# Shaping a nanobody against a HicA family toxin

An arginine projects from a helix of the target, offering a positive charge and a long, flexible stem among several small serines. The target is a HicA family toxin of a type II toxin-antitoxin system from Gammaproteobacteria, and the binder is a 121-residue nanobody.

Target sequence: MFSGYRPLKCTDVEKILKKLGFKEVKKTGGSHRKFKKHHCGVLFKTTLACHKGEVQAKNIRSMISQMGVSKSVFYSAIK

Starting nanobody: QVQLQESGGGLVQAGGSLRLSCAASGRTSGIHELGWYRQAPGKERELVATIMDDGYTNYADSVRGRFTIARDNAKNTVYLQMNSLNPEDTAVYYCNARQAVIGSNDIYSYWGQGTQVTVSS

Predicted starting complex, target first:
């Protein structure tokens, strides 16, 4: 209710990351997939924490902050 | 139309502590996130910590457990308590504010001029 965040399929989050200009960094082993975006002198870094095909709402909130975007921009990118 | 003023930087020995402050002024309504970024020589500016208007915090892995971000909403001020500093924390620290545009998906980002933190070994 108060968070306004919901879980998403990992595949949907990956599409959102790519649509918003993030590129995956080479894997170093393990389940934590790292993404980066360089924009106007800032390096934005985030991690796709996938568990059983989903990214939990709390992790999506962290990602949105790390990505430097609004909740609205993030969820609008699903389409 | 948001001005950010950082303070509290300086020279400190490894293992020491510093507290940074950043005051926001101007058209501050709609600021939903305040934070600290840092830029070491030869590197891009990177996130250190952010805090949302509801108190949710986010930290870079490299500072988690050592740094604490807090905000005073009445003063539109954000603080960064930096403990257990090491030379790799040496950087210019920038305050950042993100302001939502009413009726739009757009977000405006404002930066301070930065405050130098130097950690000697």
């Amino acid at each position: 209710m108060f968070s306004g965040y919901r879980p998403l399929k990992c595949t949907d989050v990956e599409k959102i990351l790519k649509k918003l200009g993030f590129k995956e960094v080479k894997k170093t082993g393990g389940s934590h997939r790292k993404f980066k975006k360089h924009h106007c002198g800032v390096l934005f870094k985030t991690t796709l924490a996938c568990h059983k095909g989903e990214v939990q709402a709390k992790n999506i909130r962290s990602m949105i902050s790390q990505m430097g975007v609004s909740k609205s921009v993030f969820y609008s990118a699903i389409k | 139309q948001v001005q950010l003023q950082e303070s509290g930087g300086g020279l400190v020995q490894a293992g020491g502590s510093l507290r940074l402050s950043c005051a926001a002024s101007g058209r501050t309504s709609g600021i939903h996130e305040l934070g600290w970024y840092r830029q070491a020589p030869g590197k891009e500016r990177e996130l250190v910590a952010t805090i949302m208007d509801d108190g949710y915090t986010n930290y870079a892995d490299s500072v988690r457990g050592r740094f604490t971000i807090a905000r005073d909403n009445a003063k539109n001020t954000v603080y960064l308590q930096m403990n257990s500093l090491n030379p790799e924390d040496t950087a210019v620290y920038y305050c950042n504010a993100r302001q939502a545009v009413i009726g739009s998906n757009d977000i405006y980002s404002y930066w301070g001029q930065g405050t130098q933190v130097t950690v000697s070994s």

Structures and outcomes alike come from computed models of the interface, not from measurement. Numbering runs sequentially along each chain and follows no antibody scheme.

That arginine, target R61, starts out paired with binder D54, while binder E33 and T50 hydrogen-bond to target S65. The nanobody's framework lies against the target strand bearing V42 and L43, and CDR3 reaches the target loop around G68. Each variant is made from, and compared with, the parent sequence, meaning the best design so far.

## Y56->F

The Y56->F variant's affinity is estimated to be higher than that of the starting sequence. In CDR2, the tyrosine rests against target R61 and hydrogen-bonds to target S62. Phenylalanine keeps only the packing, which suggests that the ring is the useful part. The swap is carried forward.

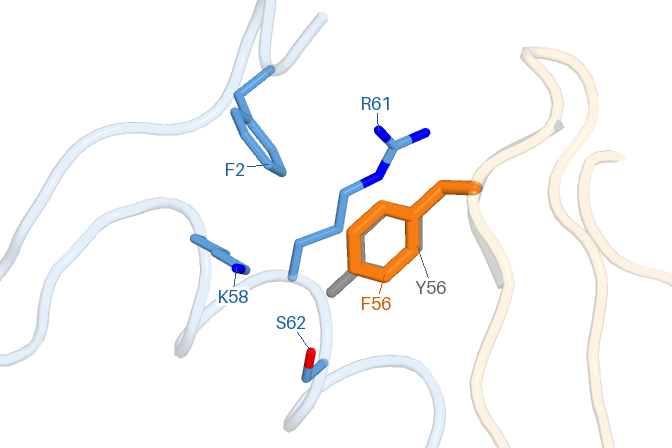
Y56->F beside target R61 and S62, with the old side chain gray, the new one orange and target residues blue. Throughout, dashed lines are the polar contacts of just the one model drawn; the discussion ignores those that don't recur across predictions.

## R98->L/N105->S

The R98->L/N105->S variant's predicted affinity sinks far below that of the parent sequence. In the parent's CDR3, R98 lies against target G68 and hydrogen-bonds to its backbone, while N105 bonds to target S76. The variant has no reliable placement on the target. Leucine cannot replace arginine's hydrogen bond, but either swap could be responsible.

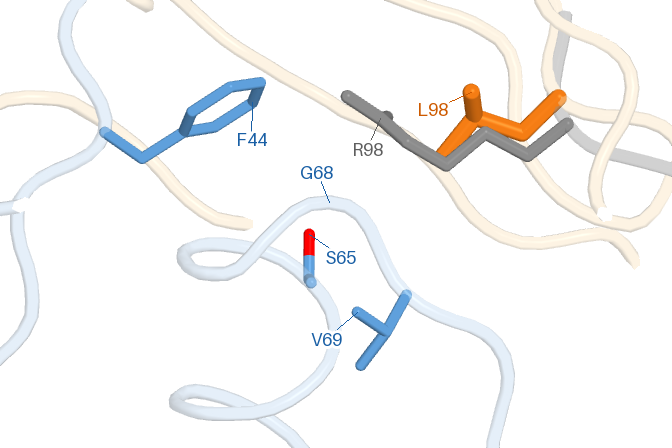
R98->L with target F44, S65, G68 and V69.

## E33->P

Here's what E33->P does to this binder: it lowers predicted affinity. The CDR1 glutamate touches target S65 and hydrogen-bonds to it, whereas proline makes no lasting contact. Binder L47 gains a contact with target Q66, apparently too little to compensate.

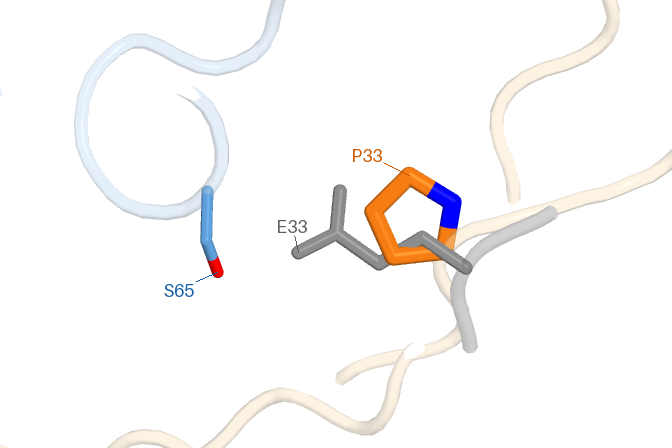
E33->P beside target S65.

## H32->D/T50->D

H32->D/T50->D is expected to leave the binder holding the target far less tightly. H32 in CDR1 has no steady partner in the parent, while T50 in CDR2 hydrogen-bonds to target S65. No dependable pose emerges for the variant. Two added carboxylates near binder E33 may be costly to bury, though their effects cannot be separated.

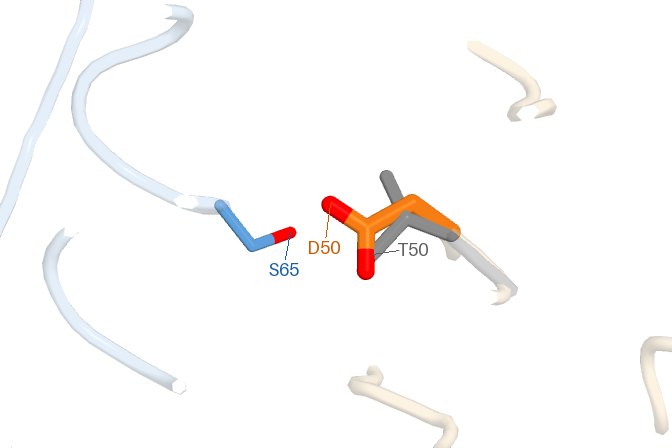
T50->D beside target S65, with the variant laid onto the parent's pose.

## D54->Y/N105->S

For binding to this target, D54->Y/N105->S is predicted to be strongly unfavorable. It replaces both the CDR2 aspartate that forms a salt bridge with target R61 and the CDR3 asparagine that bonds to target S76, and the binding geometry becomes uncertain. Losing the charge pair is a plausible cause, but the serine may contribute.

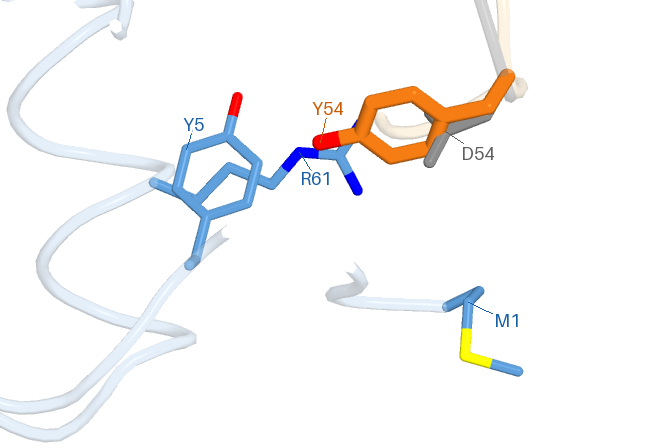
D54->Y near target M1, Y5 and R61, with the variant laid onto the parent's pose.

## N58->Y

The N58->Y variant's affinity is estimated to be lower than that of the parent sequence. This CDR2 asparagine only grazes target S62, S65 and Q66. Tyrosine presses against S62 and Q66 and hydrogen-bonds to the latter, which binder L47 now touches too. These added contacts do not explain the decline.

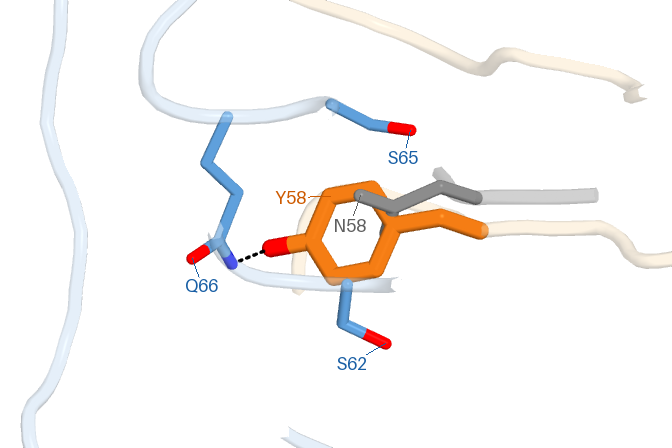
N58->Y with target S62, S65 and Q66.

## F56->Q

The F56->Q variant's modelled affinity falls below that of the parent sequence. Glutamine still lies against target R61 and adds a hydrogen bond to target S62. Elsewhere, binder D53 and D61 form salt bridges with target R61 and K34, respectively, and binder R98 bonds to the backbone of target V69. A loss despite these gains suggests that a flat ring suits the arginine's surface better than a flexible amide does.

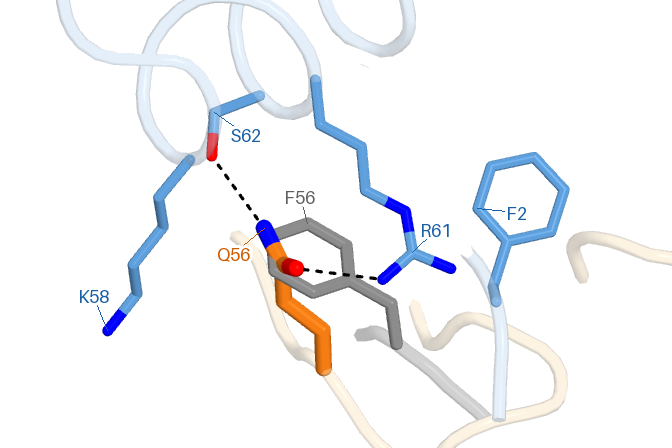
F56->Q with target F2, K58, R61 and S62.

## H32->F/N105->L

Here's what H32->F/N105->L does in the model: it keeps affinity about the same. In CDR1, phenylalanine reaches target S70, where histidine has no stable contact. In CDR3, leucine trades the hydrogen bond to target S76 for packing against target S72. The effects may be small or may cancel, and the parent sequence still carries only Y56->F.

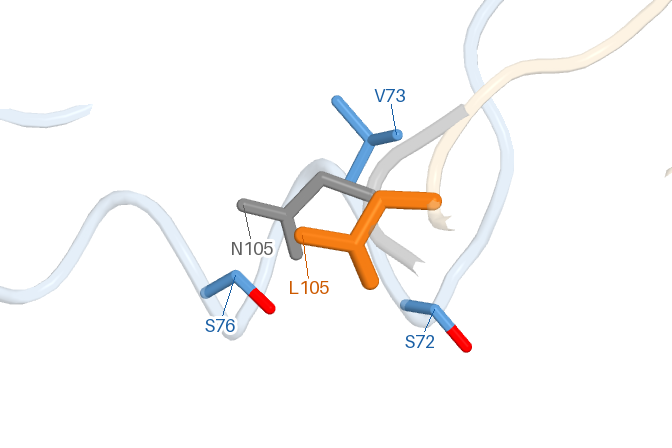
N105->L with target S72, V73 and S76.

## E33->Q/N105->L

E33->Q/N105->L is expected to leave the binder gripping the target more tightly. The neutral glutamine, which can donate a hydrogen bond as glutamate cannot, now bonds to the backbone of target S65. Leucine gives up the bond to target S76 and settles against target K19, L20 and V73, a largely nonpolar surface.

The pose shifts as well. Binder H32 meets target V69 and bonds to the backbone of target G68 and S70, while framework E44 loses its packing against target H38 and L43, and framework R45 its backbone bond to target G41. Neither swap can take sole credit, and both enter the parent sequence.

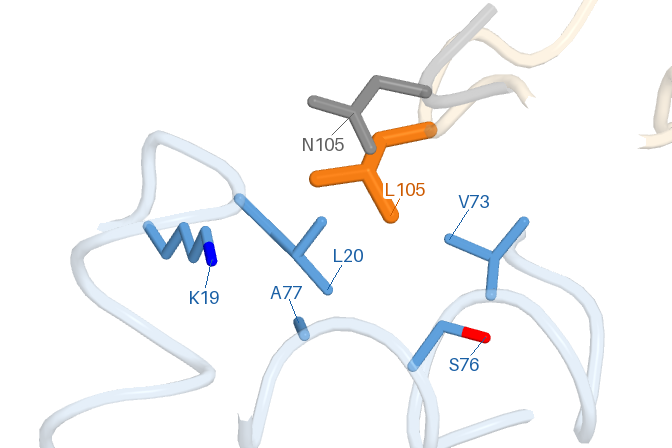
N105->L near target K19, L20, V73 and S76, with the old binder laid onto the new pose.

## D54->A

Against this target, D54->A is computed to be unfavorable. The aspartate pairs with target R61 and hydrogen-bonds to target Y5, and alanine does neither. Binder H32 also loses contacts along the target loop, although the framework regains some on the strand. This single swap supports the inference that the carboxylate helps anchor CDR2.

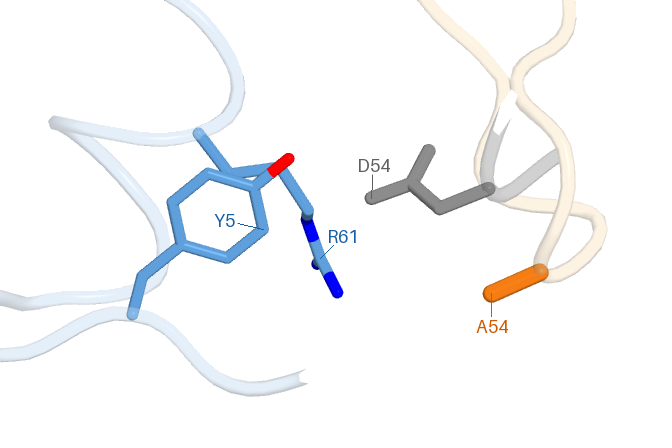
D54->A beside target Y5 and R61.

## H32->F

The H32->F variant's predicted affinity rises above that of the parent sequence. Histidine here hydrogen-bonds to the backbone of target G68, V69 and S70 and touches the last two. Phenylalanine lies across all three without those bonds, while binder L105 loses touch with target K19. A nonpolar ring seems to suit this loop, though its earlier neutral showing alongside N105->L suggests that the benefit depends on context, perhaps on binder Q33. The swap is kept.

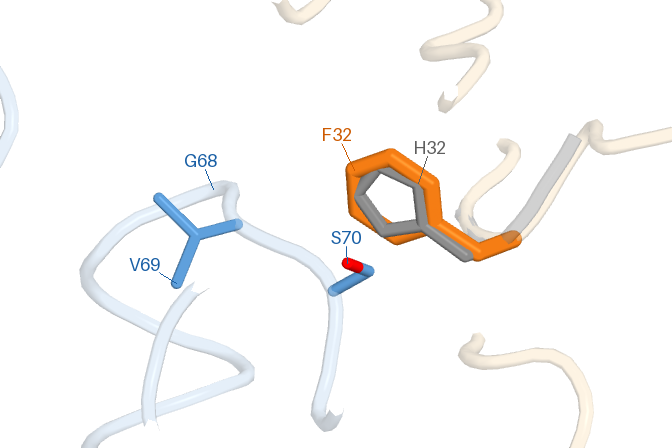
H32->F with target G68, V69 and S70.

## Q33->K/L105->Y

Here's what Q33->K/L105->Y does to this binder: it sharply lowers computed affinity. In the parent, Q33 bonds to the backbone of target S65 and L105 rests on target V73, but the variant cannot be placed with confidence. The new charge, the larger ring or both may disturb the fit.

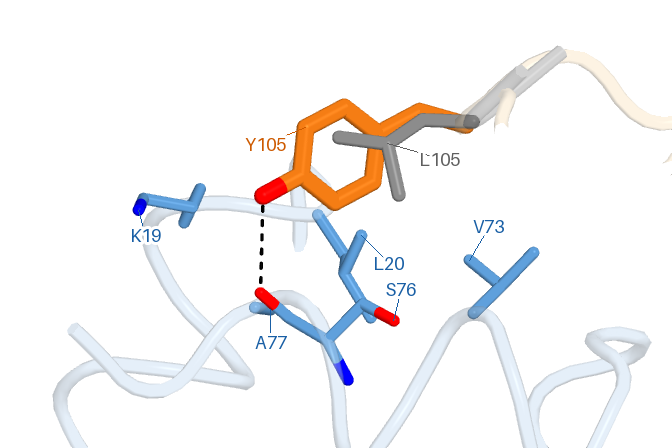
L105->Y with target K19, L20, V73 and S76.

## I102->P

I102->P is predicted to leave the binder holding the target about as tightly as before. Neither residue at this CDR3 position keeps a contact with the target, and the loop seems to tolerate proline's rigidity. The parent sequence retains isoleucine.

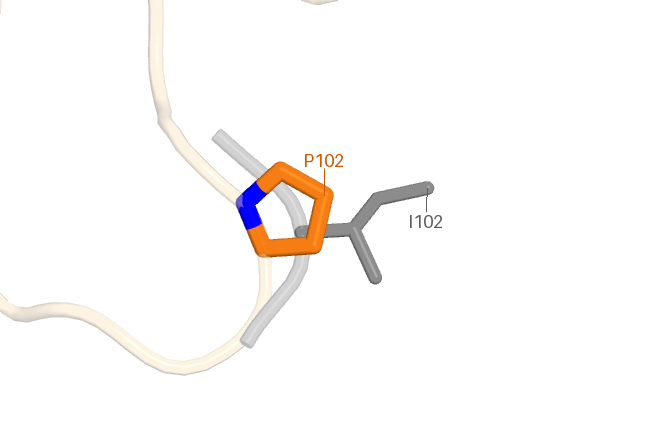
I102->P, with no target residue close enough to draw.

## Q33->T

At this interface, Q33->T is modelled as strongly unfavorable. Glutamine's bond to the backbone of target S65 disappears, and threonine finds no steady partner. Binder T50 gains a hydrogen bond to that serine without rescuing the variant. Polarity alone appears insufficient, probably because the short, branched side chain cannot reach.

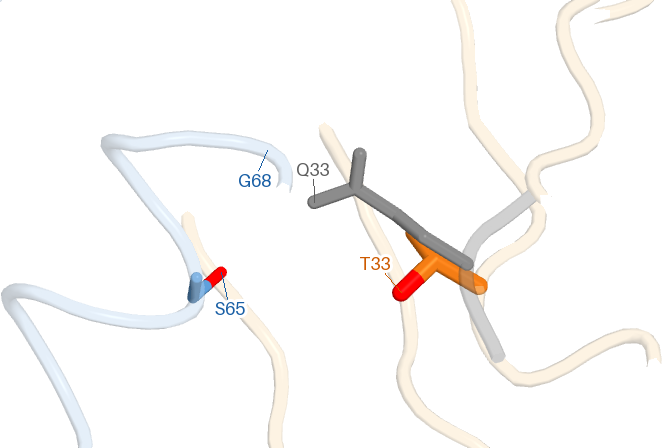
Q33->T near target S65 and G68.

## F56->Y/L105->P

The F56->Y/L105->P variant's affinity is estimated to be close to that of the parent sequence. Either ring at position 56 covers target R61, S62 and S65, while proline only brushes target V73, against which leucine packs. The earlier preference for phenylalanine may depend on the pose, or the swaps may offset each other. Neither is kept.

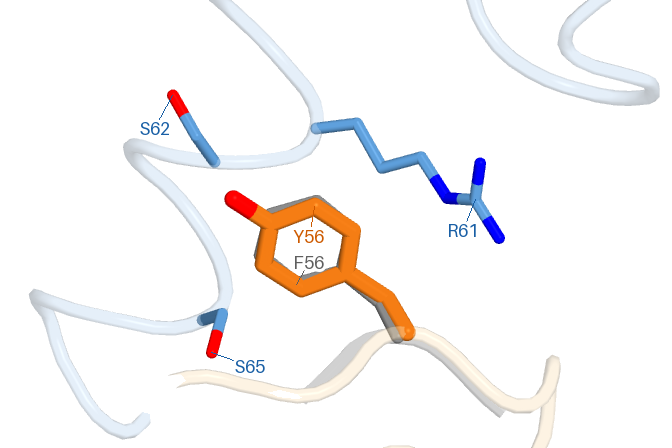
F56->Y with target R61, S62 and S65.

## M52->L/A100->Y

The M52->L/A100->Y variant's predicted affinity drops far below that of the parent sequence. In CDR2, methionine lies against target S65, whereas leucine only skims target Y5, R61 and S65. In CDR3, tyrosine presses on target S70, which alanine scarcely reaches.

The framework gains strand contacts, but binder F32 leaves target G68, and binder Q33 and D54 lose their hydrogen bonds to target S65 and Y5, respectively. Either the branching or the added bulk may push the binding loops out of place.

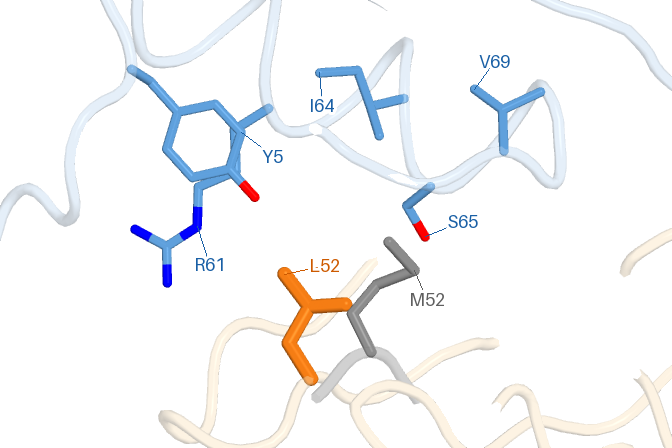
M52->L with target Y5, R61, I64 and S65.

## M52->N/D54->F

Here's what M52->N/D54->F does to this binder: it greatly lowers expected affinity. The parent's M52 packs against target S65, and its D54 engages target Y5 and R61. The variant yields no trustworthy pose. This fits the cost of removing the carboxylate seen with alanine, although the shorter, polar residue at 52 may add to it.

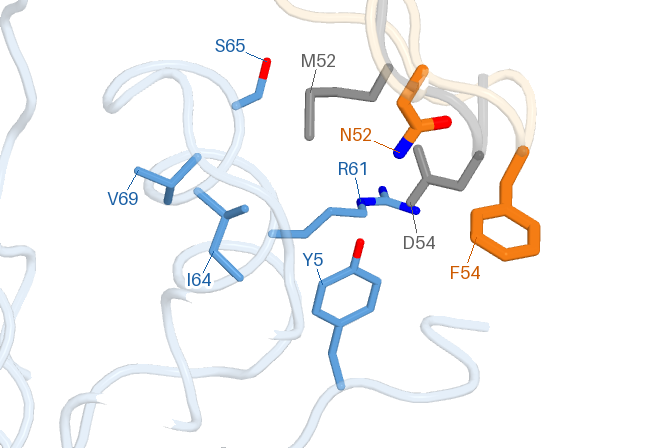
M52->N/D54->F with target Y5, R61, I64 and S65.

## T57->L/Y108->R

T57->L/Y108->R is predicted to leave the nanobody binding more tightly. Neither position 57 in CDR2 nor 108 in CDR3 has a steady target contact before or after. Framework E44 gains packing against target H38, G41 and V42, while binder F32 loses target G68. The effect may be indirect, and the contacts do not reveal which swap matters. Both are carried forward.

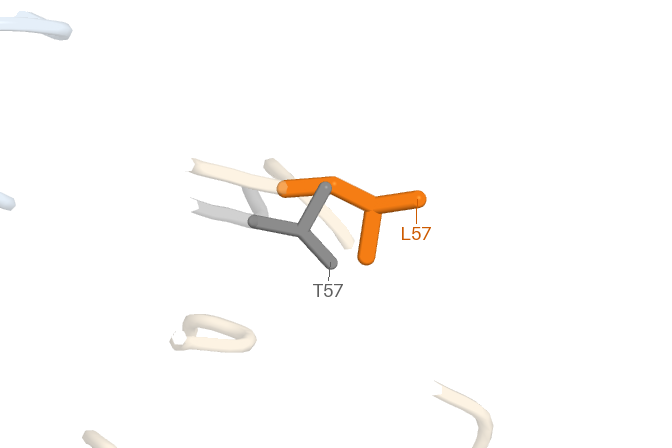
T57->L, with no target residue near enough to show.

## Q33->R/L105->P

For this target, Q33->R/L105->P is computed to be unfavorable. Arginine preserves the bond to the backbone of target S65 and also touches target G68, but proline gives up most of leucine's packing against target V73 and S76. Binder F32 and D54 gain contacts, while framework E44 loses those it has just acquired. Since proline at 105 is tolerated in an earlier pair, arginine is the likelier cause, though it is not tested alone.

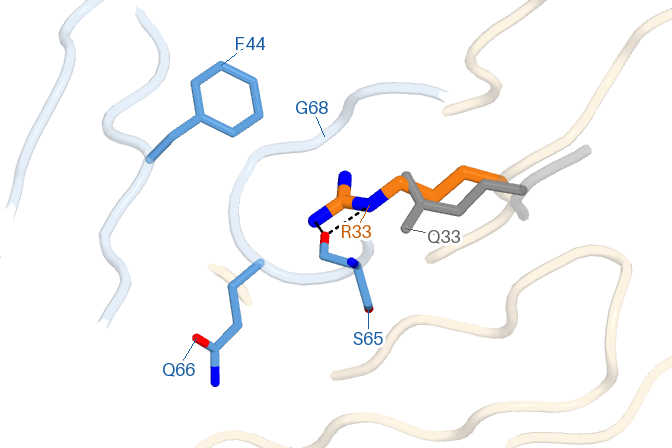
Q33->R with target F44, S65, Q66 and G68.

## The final design and what the target wants

The best design is the T57->L/Y108->R variant, whose full set of swaps is H32->F/E33->Q/Y56->F/T57->L/N105->L/Y108->R. It is predicted to bind far better than the start, with a confidently modelled interface.

Final sequence: QVQLQESGGGLVQAGGSLRLSCAASGRTSGIFQLGWYRQAPGKERELVATIMDDGFLNYADSVRGRFTIARDNAKNTVYLQMNSLNPEDTAVYYCNARQAVIGSLDIRSYWGQGTQVTVSS

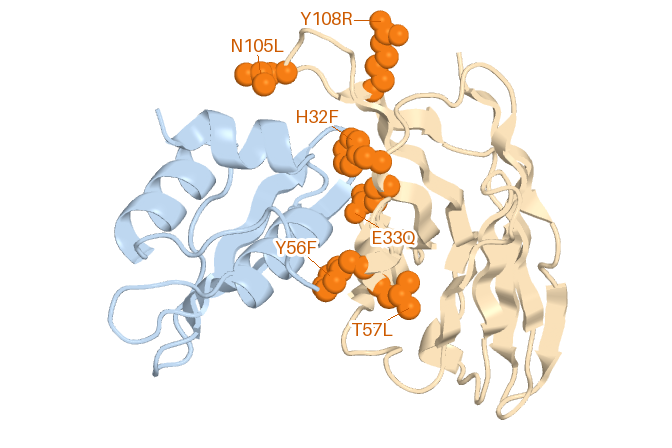
The final complex, with the target pale blue, the binder pale orange and side chains that differ from the start as orange spheres.

Around target R61 and S65, the predictions favor a binder with aspartate at 54 for the salt bridge, an aromatic ring at 56 for packing, and glutamine at 33 to reach the backbone. Binder T50 and M52 also contact S65, though neither is varied alone.

With Q33 in place, they favor phenylalanine at binder position 32, against target V69 and S70. Nonpolar L105 and I107 of the binder cover target V73, and binder R98 lies against target F44 and G68. The unchanged framework supplies the rest: Y37 and W111 meet target V42, E44 bonds to target H38, R45 pairs backbone to backbone with target G41 and L43, and E46 forms a salt bridge with target K45.

The predictions argue against removing the binder's charge at 54, and against proline or threonine at 33, glutamine at 56 or tyrosine at 58. On the weaker evidence of paired swaps, they also disfavor a positive charge at 33 and the replacements tried at 50, 52, 98 and 100. Extra contacts alone do not ensure a better prediction, so the favored course is to preserve the polar anchors and fit nonpolar side chains around them.